Interviewer: A phenylalanine near the N terminus lies in the binding site of this target, a DUF5678 domain-containing protein from unclassified Caudoviricetes.

The target sequence is METIFKKERAYFEKKLPEFLKDHRNQIVAIEDEHVIGFFQSMDEALENLIYEMHKKPGTFIVQKVIPLEEELAVVTRVHF

The starting minibinder, 90 residues long, is SNLSPKEQALEILEKMIKKAKKEGKNPKLIKMLEAMYEKVKNEKGKLSLRLSFEVVNAAAHLINAEGPDDPEYQAALKKLIEIQEEIIKQ

Computed backbone of the complex, before any changes:
Amino acid sequence: METIFKKERAYFEKKLPEFLKDHRNQIVAIEDEHVIGFFQSMDEALENLIYEMHKKPGTFIVQKVIPLEEELAVVTRVHF
Amino acid sequence: SNLSPKEQALEILEKMIKKAKKEGKNPKLIKMLEAMYEKVKNEKGKLSLRLSFEVVNAAAHLINAEGPDDPEYQAALKKLIEIQEEIIKQ
């Protein structure tokens, strides 16, 4: 059974130390085991990937380039 | 279907959260899904494409870490991706 995004997430985790050097806080888009691009925001990434490049949902991931422990903190942070 | 993309996403998230709690999955990842549920619920208007991608990221994270071989989790993730496709076509 195919595990959706397993390959792409594994590639992201493997490359994350390299991505953090020059792309911290950017959005990386990954298809299979290669980078499609880096973007300054999620809105920019989706405009490019979906509407300009016509990539299909389910074929790529978009992920913020931050340490994994910070990923959980950003998602669950409550505005004060 | 009779449900909007937002209502469908909320239903899927609720089912995933209940299943993950029942199975004793990582509480940090469960909390991440609960935060996504609240963000989707509290978003005014239609489910945005941006938030639909945040939801899929959160779901994929839990599934790949805690249940990659579980067909119910995989089906839930696939349905969330189909919701993204529906939003794009609107």
């Amino acid at each position: 059974m195919e595990t959706i995004f397993k390959k792409e997430r594994a590639y992201f985790e493997k490359k994350l130390p390299e991505f953090l050097k020059d792309h911290r806080n950017q959005i990386v888009a990954i298809e299979d085991e290669h980078v499609i691009g880096f973007f300054q925001s999620m809105d920019e990434a989706l405009e490019n990937l979906i509407y300009e490049m016509h990539k299909k949902p389910g074929t790529f991931i978009v992920q913020k380039v931050i340490p994994l422990e910070e990923e959980l903190a950003v998602v669950t942070r409550v505005h004060f | 279907s009779n449900l909007s993309p937002k209502e469908q996403a909320l239903e899927i998230l609720e089912k995933m959260i209940k299943k993950a709690k029942k199975e004793g999955k990582n509480p940090k990842l469960i909390k991440m899904l609960e935060a996504m549920y609240e963000k989707v619920k509290n978003e005014k208007g239609k489910l945005s494409l941006r938030l639909s991608f945040e939801v899929v990221n959160a779901a994929a994270h839990l599934i790949n870490a805690e249940g990659p071989d579980d067909p119910e989790y995989q089906a839930a993730l696939k349905k969330l991706i189909e919701i993204q496709e529906e939003i794009i076509k609107q």

How do they meet?

Designer: All structures and binding effects here are computed, not measured. Binder helix 2 lies against the target's Leu72, Val75 and Thr76. Helix 3 covers a hydrophobic patch including target Leu46, Phe60 and Val62, while helix 4 meets the target loops carrying Ile4, Phe5 and Pro57.

Interviewer: What does M36D/A60D do to the binder?

Designer: It is predicted to bind far worse. Binder Asp60 forms a salt bridge with target Arg9, but Asp36 loses methionine's contact with target Val75, and the pose changes. Placing charges beside hydrophobic residues may be costly, though neither substitution is isolated.

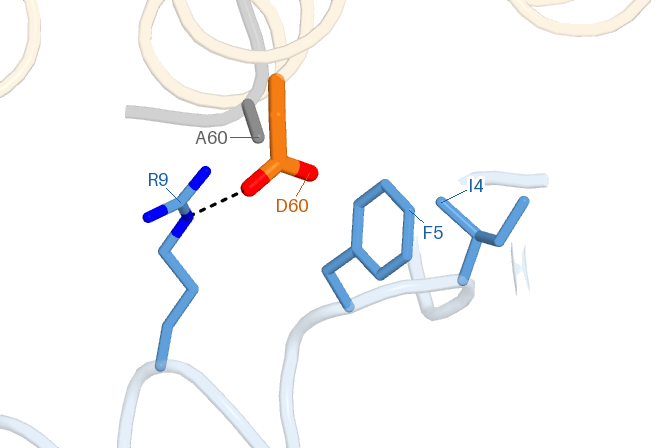
A60D beside target Ile4, Phe5 and Arg9, with the old side chain gray, the new one orange and target residues blue. Each close-up shows one of several predicted models, with close polar atoms joined by dashes; the text follows the consensus of the predictions, so the two can differ.

Interviewer: And K28Y/N57K?

Designer: The calculation strongly disfavors it. Binder Tyr28 reaches target Thr76, while Lys57 trades asparagine's hydrogen bond to the target's Val62 backbone for one to Gln63. Binder Arg50 also leaves target Met42. Either larger side chain might disturb the fit.

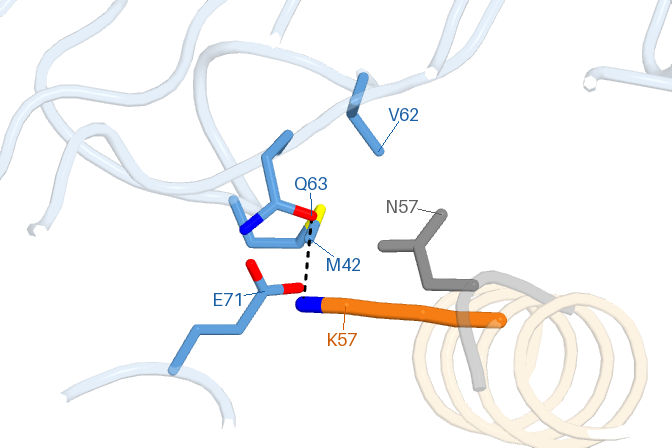
N57K with target Met42, Val62, Gln63 and Glu71.

Interviewer: How does K31R/L49I fare?

Designer: Predicted binding is about the same. Binder position 31 only grazes target Thr76 either way. Leu49 rested against target Leu46 and Tyr51, whereas isoleucine just brushes Leu46, so a looser aliphatic contact seems tolerable.

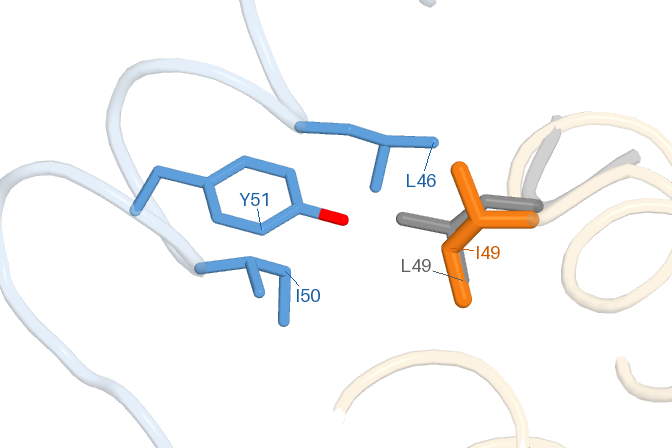
L49I with target Leu46, Ile50 and Tyr51.

Interviewer: What about I81F/I88V, in helix 4?

Designer: That pair is expected to hurt badly. Both binder isoleucines touched target Pro57, and neither replacement does. Binder Gln74 also loses its hydrogen bond to the target's Ile4 backbone, suggesting that the helix sits less snugly.

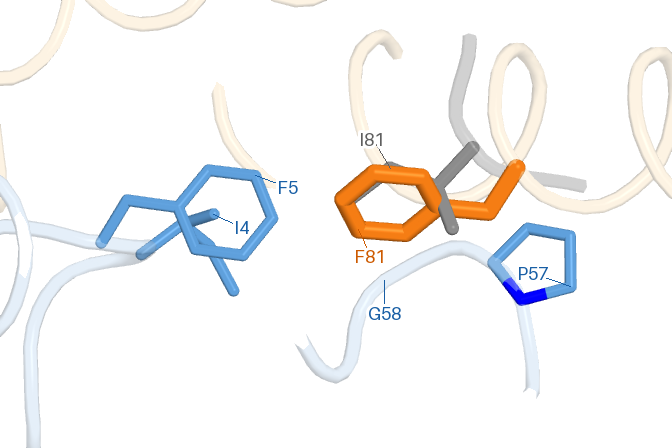
I81F with target Ile4, Phe5, Pro57 and Gly58.

Interviewer: What happens with K28L?

Designer: The calculation is indifferent. Lysine skimmed target Leu72, and leucine settles against both Leu72 and Phe80, yet the added hydrophobic contact brings no evident benefit.

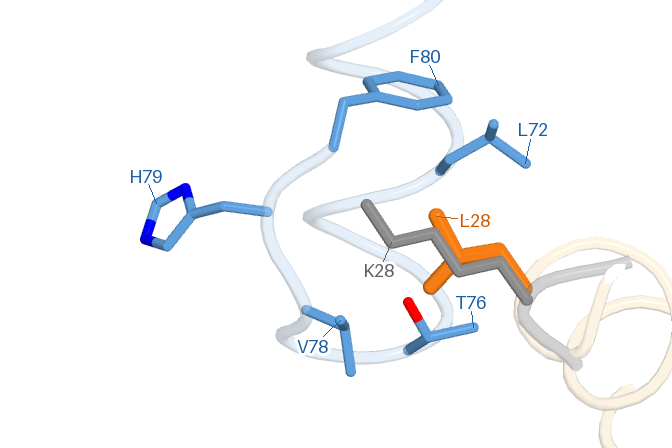
K28L with target Leu72, Thr76 and Phe80.

Interviewer: And K78T?

Designer: It is expected to make little difference. Both side chains make only glancing contact from helix 4 to target Ile4.

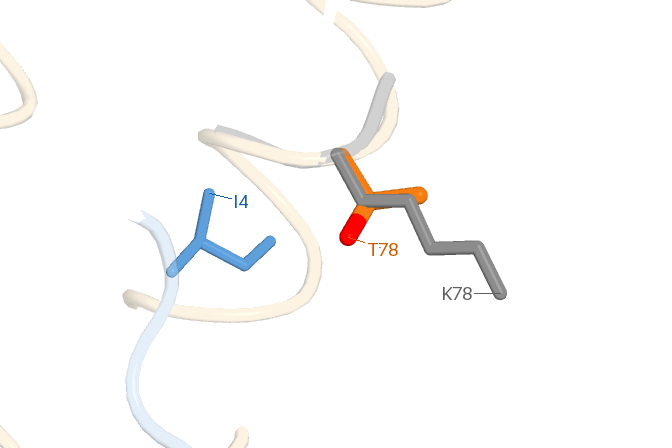
K78T beside target Ile4.

Interviewer: What does L49N/D69K do?

Designer: This variant is predicted to bind much worse. Binder Asn49 hydrogen-bonds to target Tyr51 but gives up leucine's hydrophobic contacts, while binder loop position 69 stays peripheral. Polarity in a greasy patch is a plausible cause, although the charge reversal could contribute.

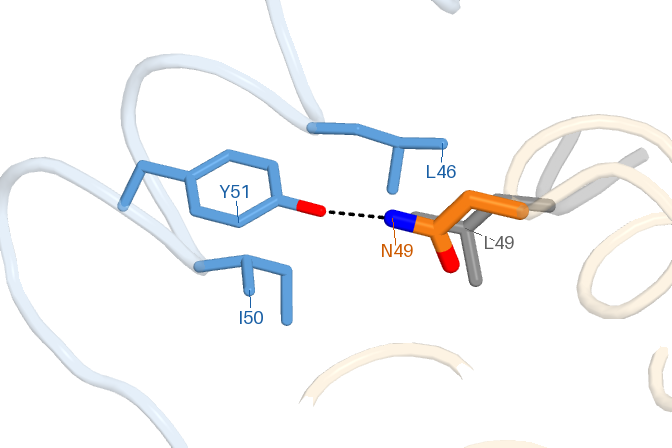
L49N with target Leu46, Ile50 and Tyr51.

Interviewer: How about R50Y, in helix 3?

Designer: It is disfavored by the calculation. Tyrosine lies against target Met42 as arginine did, so the contacts leave the decline unexplained.

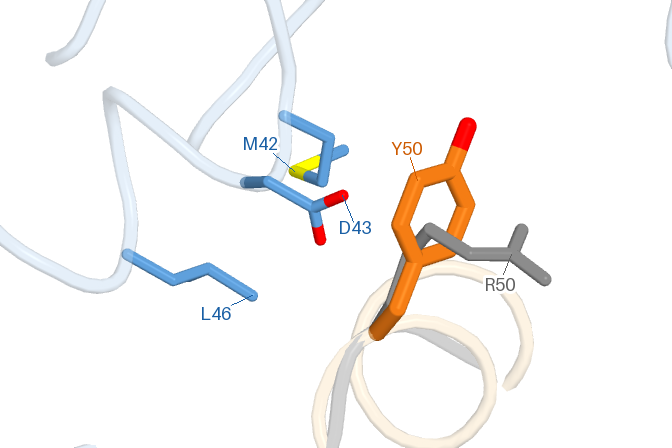
R50Y with target Met42, Asp43 and Leu46.

Interviewer: And E23D?

Designer: Predicted binding hardly moves. This helix 1 position keeps its charge and has no lasting contact with the target in either form.

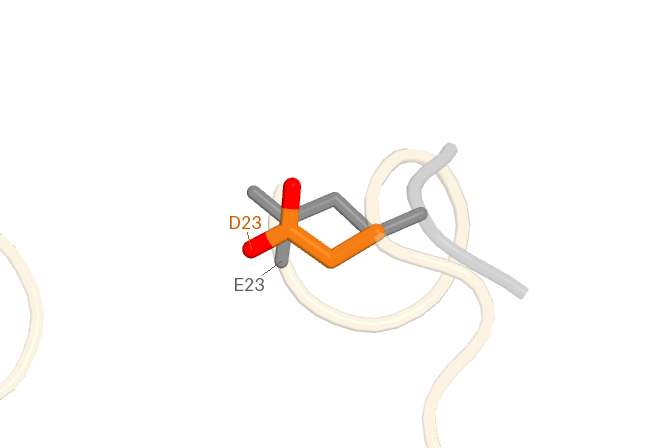
E23D, with no target residue close enough to draw.

Interviewer: What comes of P71L?

Designer: No real change is expected. Proline's faint touch on target Met1 disappears, and elsewhere binder Lys31 comes against target Thr76.

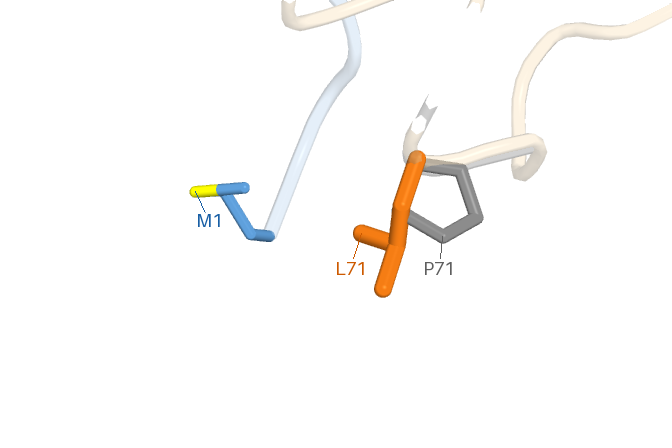
P71L beside target Met1.

Interviewer: What about I81L?

Designer: It is predicted to bind worse. Leucine meets the same target residues, Ile4, Phe5, Pro57 and Gly58. Isoleucine branches closer to the backbone, and that shape may fit these loops more closely.

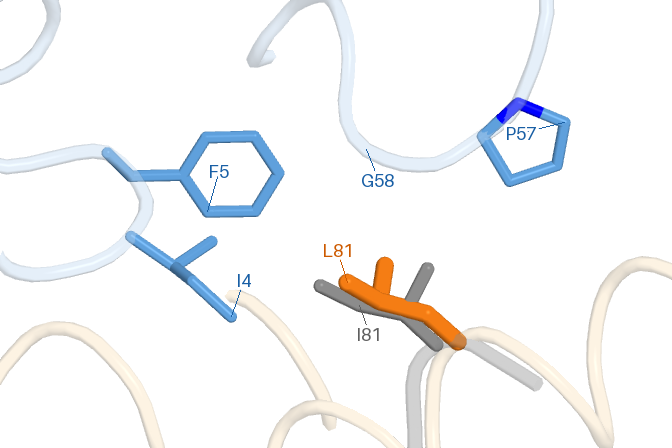
I81L with target Ile4, Phe5, Pro57 and Gly58.

Interviewer: And R50F?

Designer: This substitution is expected to hurt. Contact with target Met42 persists, and binder His61 gains target Leu72. Since both aromatic replacements are disfavored, arginine's charge or flexibility may matter. The starting design remains the baseline.

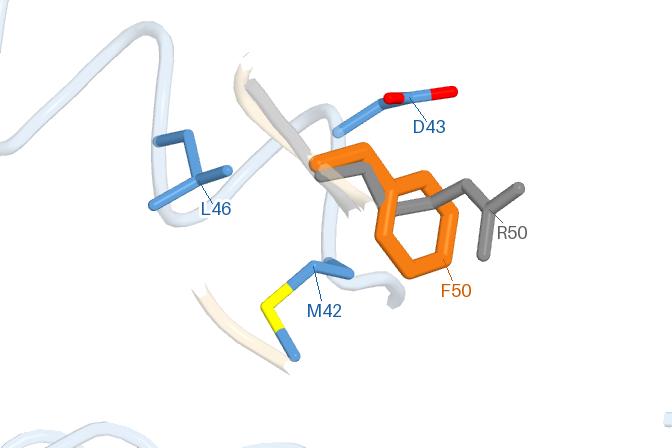
R50F with target Met42, Asp43 and Leu46.

Interviewer: How does H61I fare?

Designer: It is predicted to bind better and becomes the baseline. On helix 3, isoleucine keeps histidine's contact with target Arg9 and adds target Leu68, a likely match for an aliphatic side chain. Nearby, binder Leu29 gains target Leu72, binder Met32 loses target Val75, and binder Asn57 moves its hydrogen bond from the target's Val62 backbone to Gln63.

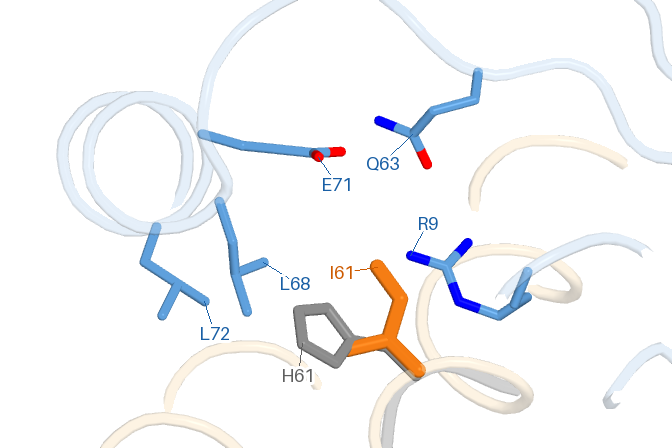
H61I with target Arg9, Gln63, Leu68 and Leu72.

Interviewer: With Ile61 carried forward, what does F53M do?

Designer: The calculation disfavors it heavily. Methionine still reaches target Leu46, Phe60 and Val62, but a flexible chain probably fills that patch less well than a broad ring. Among other shifts, binder Ile61 exchanges target Leu68 for Glu71.

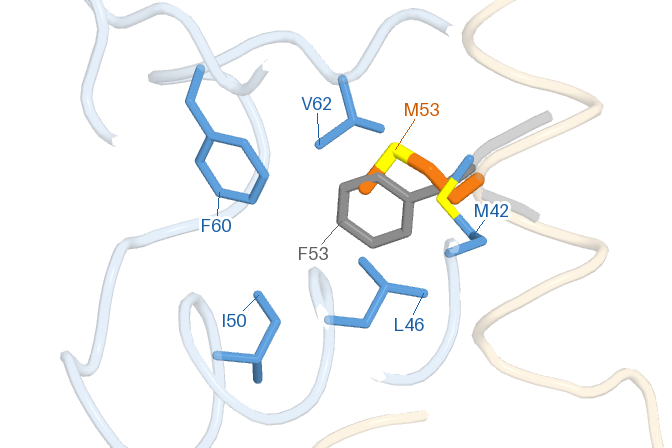
F53M with target Leu46, Phe60 and Val62.

Interviewer: And E34Q/L49F?

Designer: Much worse binding is predicted. Binder position 34 loses a marginal contact with target His79. Phe49 keeps leucine's partners and adds target Ile50, but binder Phe53 loses target Val62 and binder Ile61 loses target Leu68. The ring may nudge helix 3 out of place, though the pair's effects cannot be separated.

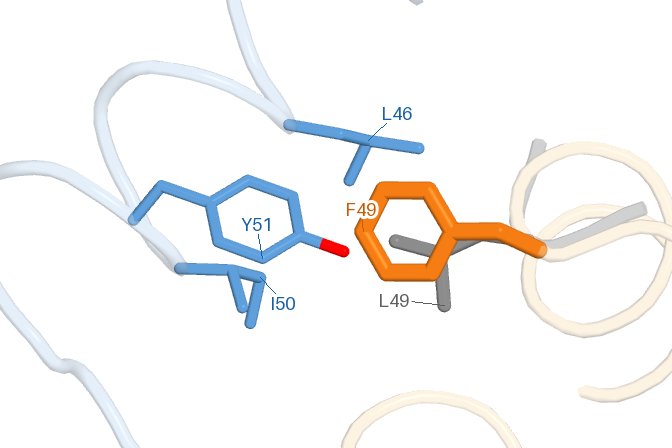
L49F with target Leu46, Ile50 and Tyr51.

Interviewer: What happens with N64Y/P68Y?

Designer: The calculation puts it level with the baseline, which stays. Binder Tyr64 spreads over target Lys6, Arg9, Ala10 and Glu13 but forfeits asparagine's hydrogen bond to the target's Ile4 backbone, perhaps an even trade. Binder position 68 holds target Thr3 as before, partly through a backbone hydrogen bond.

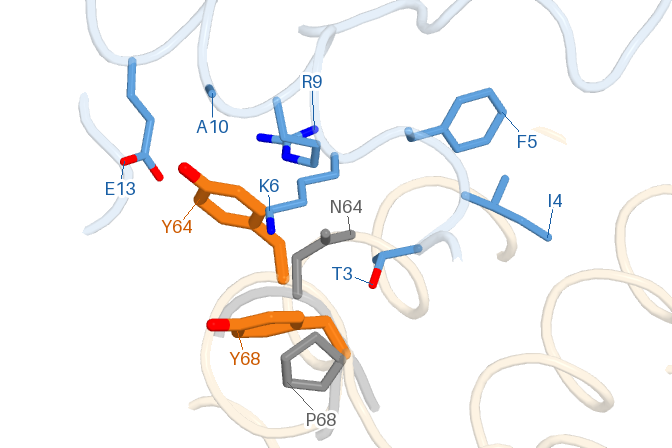
N64Y/P68Y with target Thr3, Ile4, Lys6, Arg9, Ala10 and Glu13.

Interviewer: How about A65K/G67A?

Designer: The pair is expected to help, and both substitutions are kept. Binder Ala65 had no stable target partner, whereas lysine forms a salt bridge with target Glu13 and leans on target Leu68, plausibly using both its charged tip and its hydrocarbon stem. Binder position 67 makes no steady contact either way, but alanine might stiffen its loop, so the credit stays with the pair.

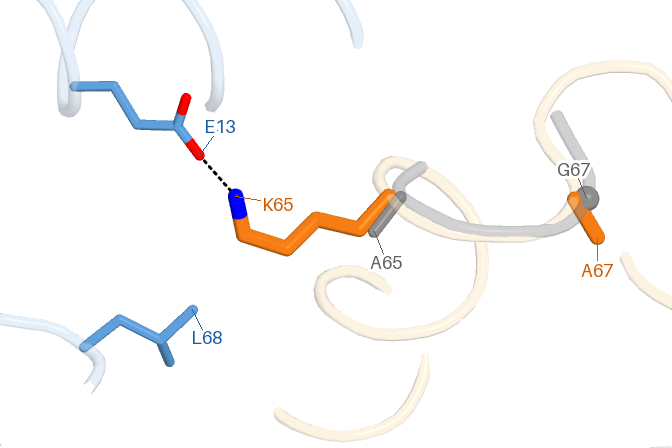
A65K/G67A with target Glu13 and Leu68.

Interviewer: Which design comes out best overall?

Designer: The one carrying H61I/A65K/G67A. It is predicted to bind far better than the start, with a confidently modelled interface.

Its sequence is SNLSPKEQALEILEKMIKKAKKEGKNPKLIKMLEAMYEKVKNEKGKLSLRLSFEVVNAAAILINKEAPDDPEYQAALKKLIEIQEEIIKQ

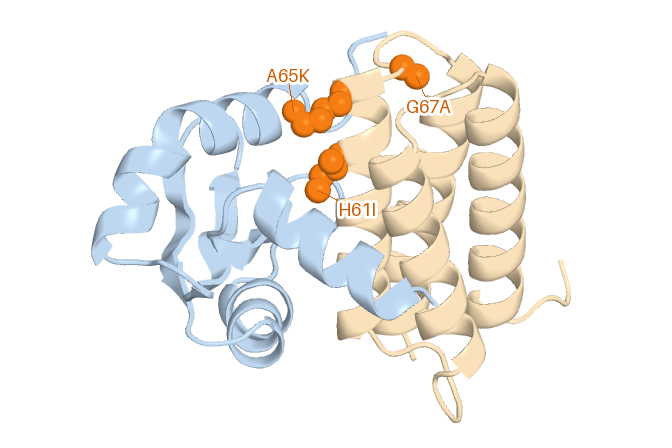
The final complex, with the target pale blue, the binder pale orange and the H61I/A65K/G67A side chains as orange spheres.

Interviewer: What does this target want from a binder?

Designer: The predictions favor a closely fitted hydrophobic center. That means an aromatic Phe53 against target Leu46, Phe60 and Val62, a beta-branched Ile81 against target Phe5 and Pro57, and apparently a medium aliphatic side chain at binder position 49. Binder Ile88 extends this surface over target Ile50.

Around that center, they favor binder Arg50 beside target Met42, an aliphatic Ile61 reaching target Leu68, and binder Lys65, accompanied by Ala67, pairing with target Glu13. Binder Asn57, Asn64 and Gln74 supply hydrogen bonds in the model.

They disfavor aromatics at binder position 50, methionine at 53 and leucine at 81. Paired variants also caution against aspartates at 36 and 60, Tyr28 with Lys57, Phe81 with Val88, and a polar or bulky residue at 49. Touching the same target residues is not enough to preserve predicted binding, since side-chain shape appears to matter too.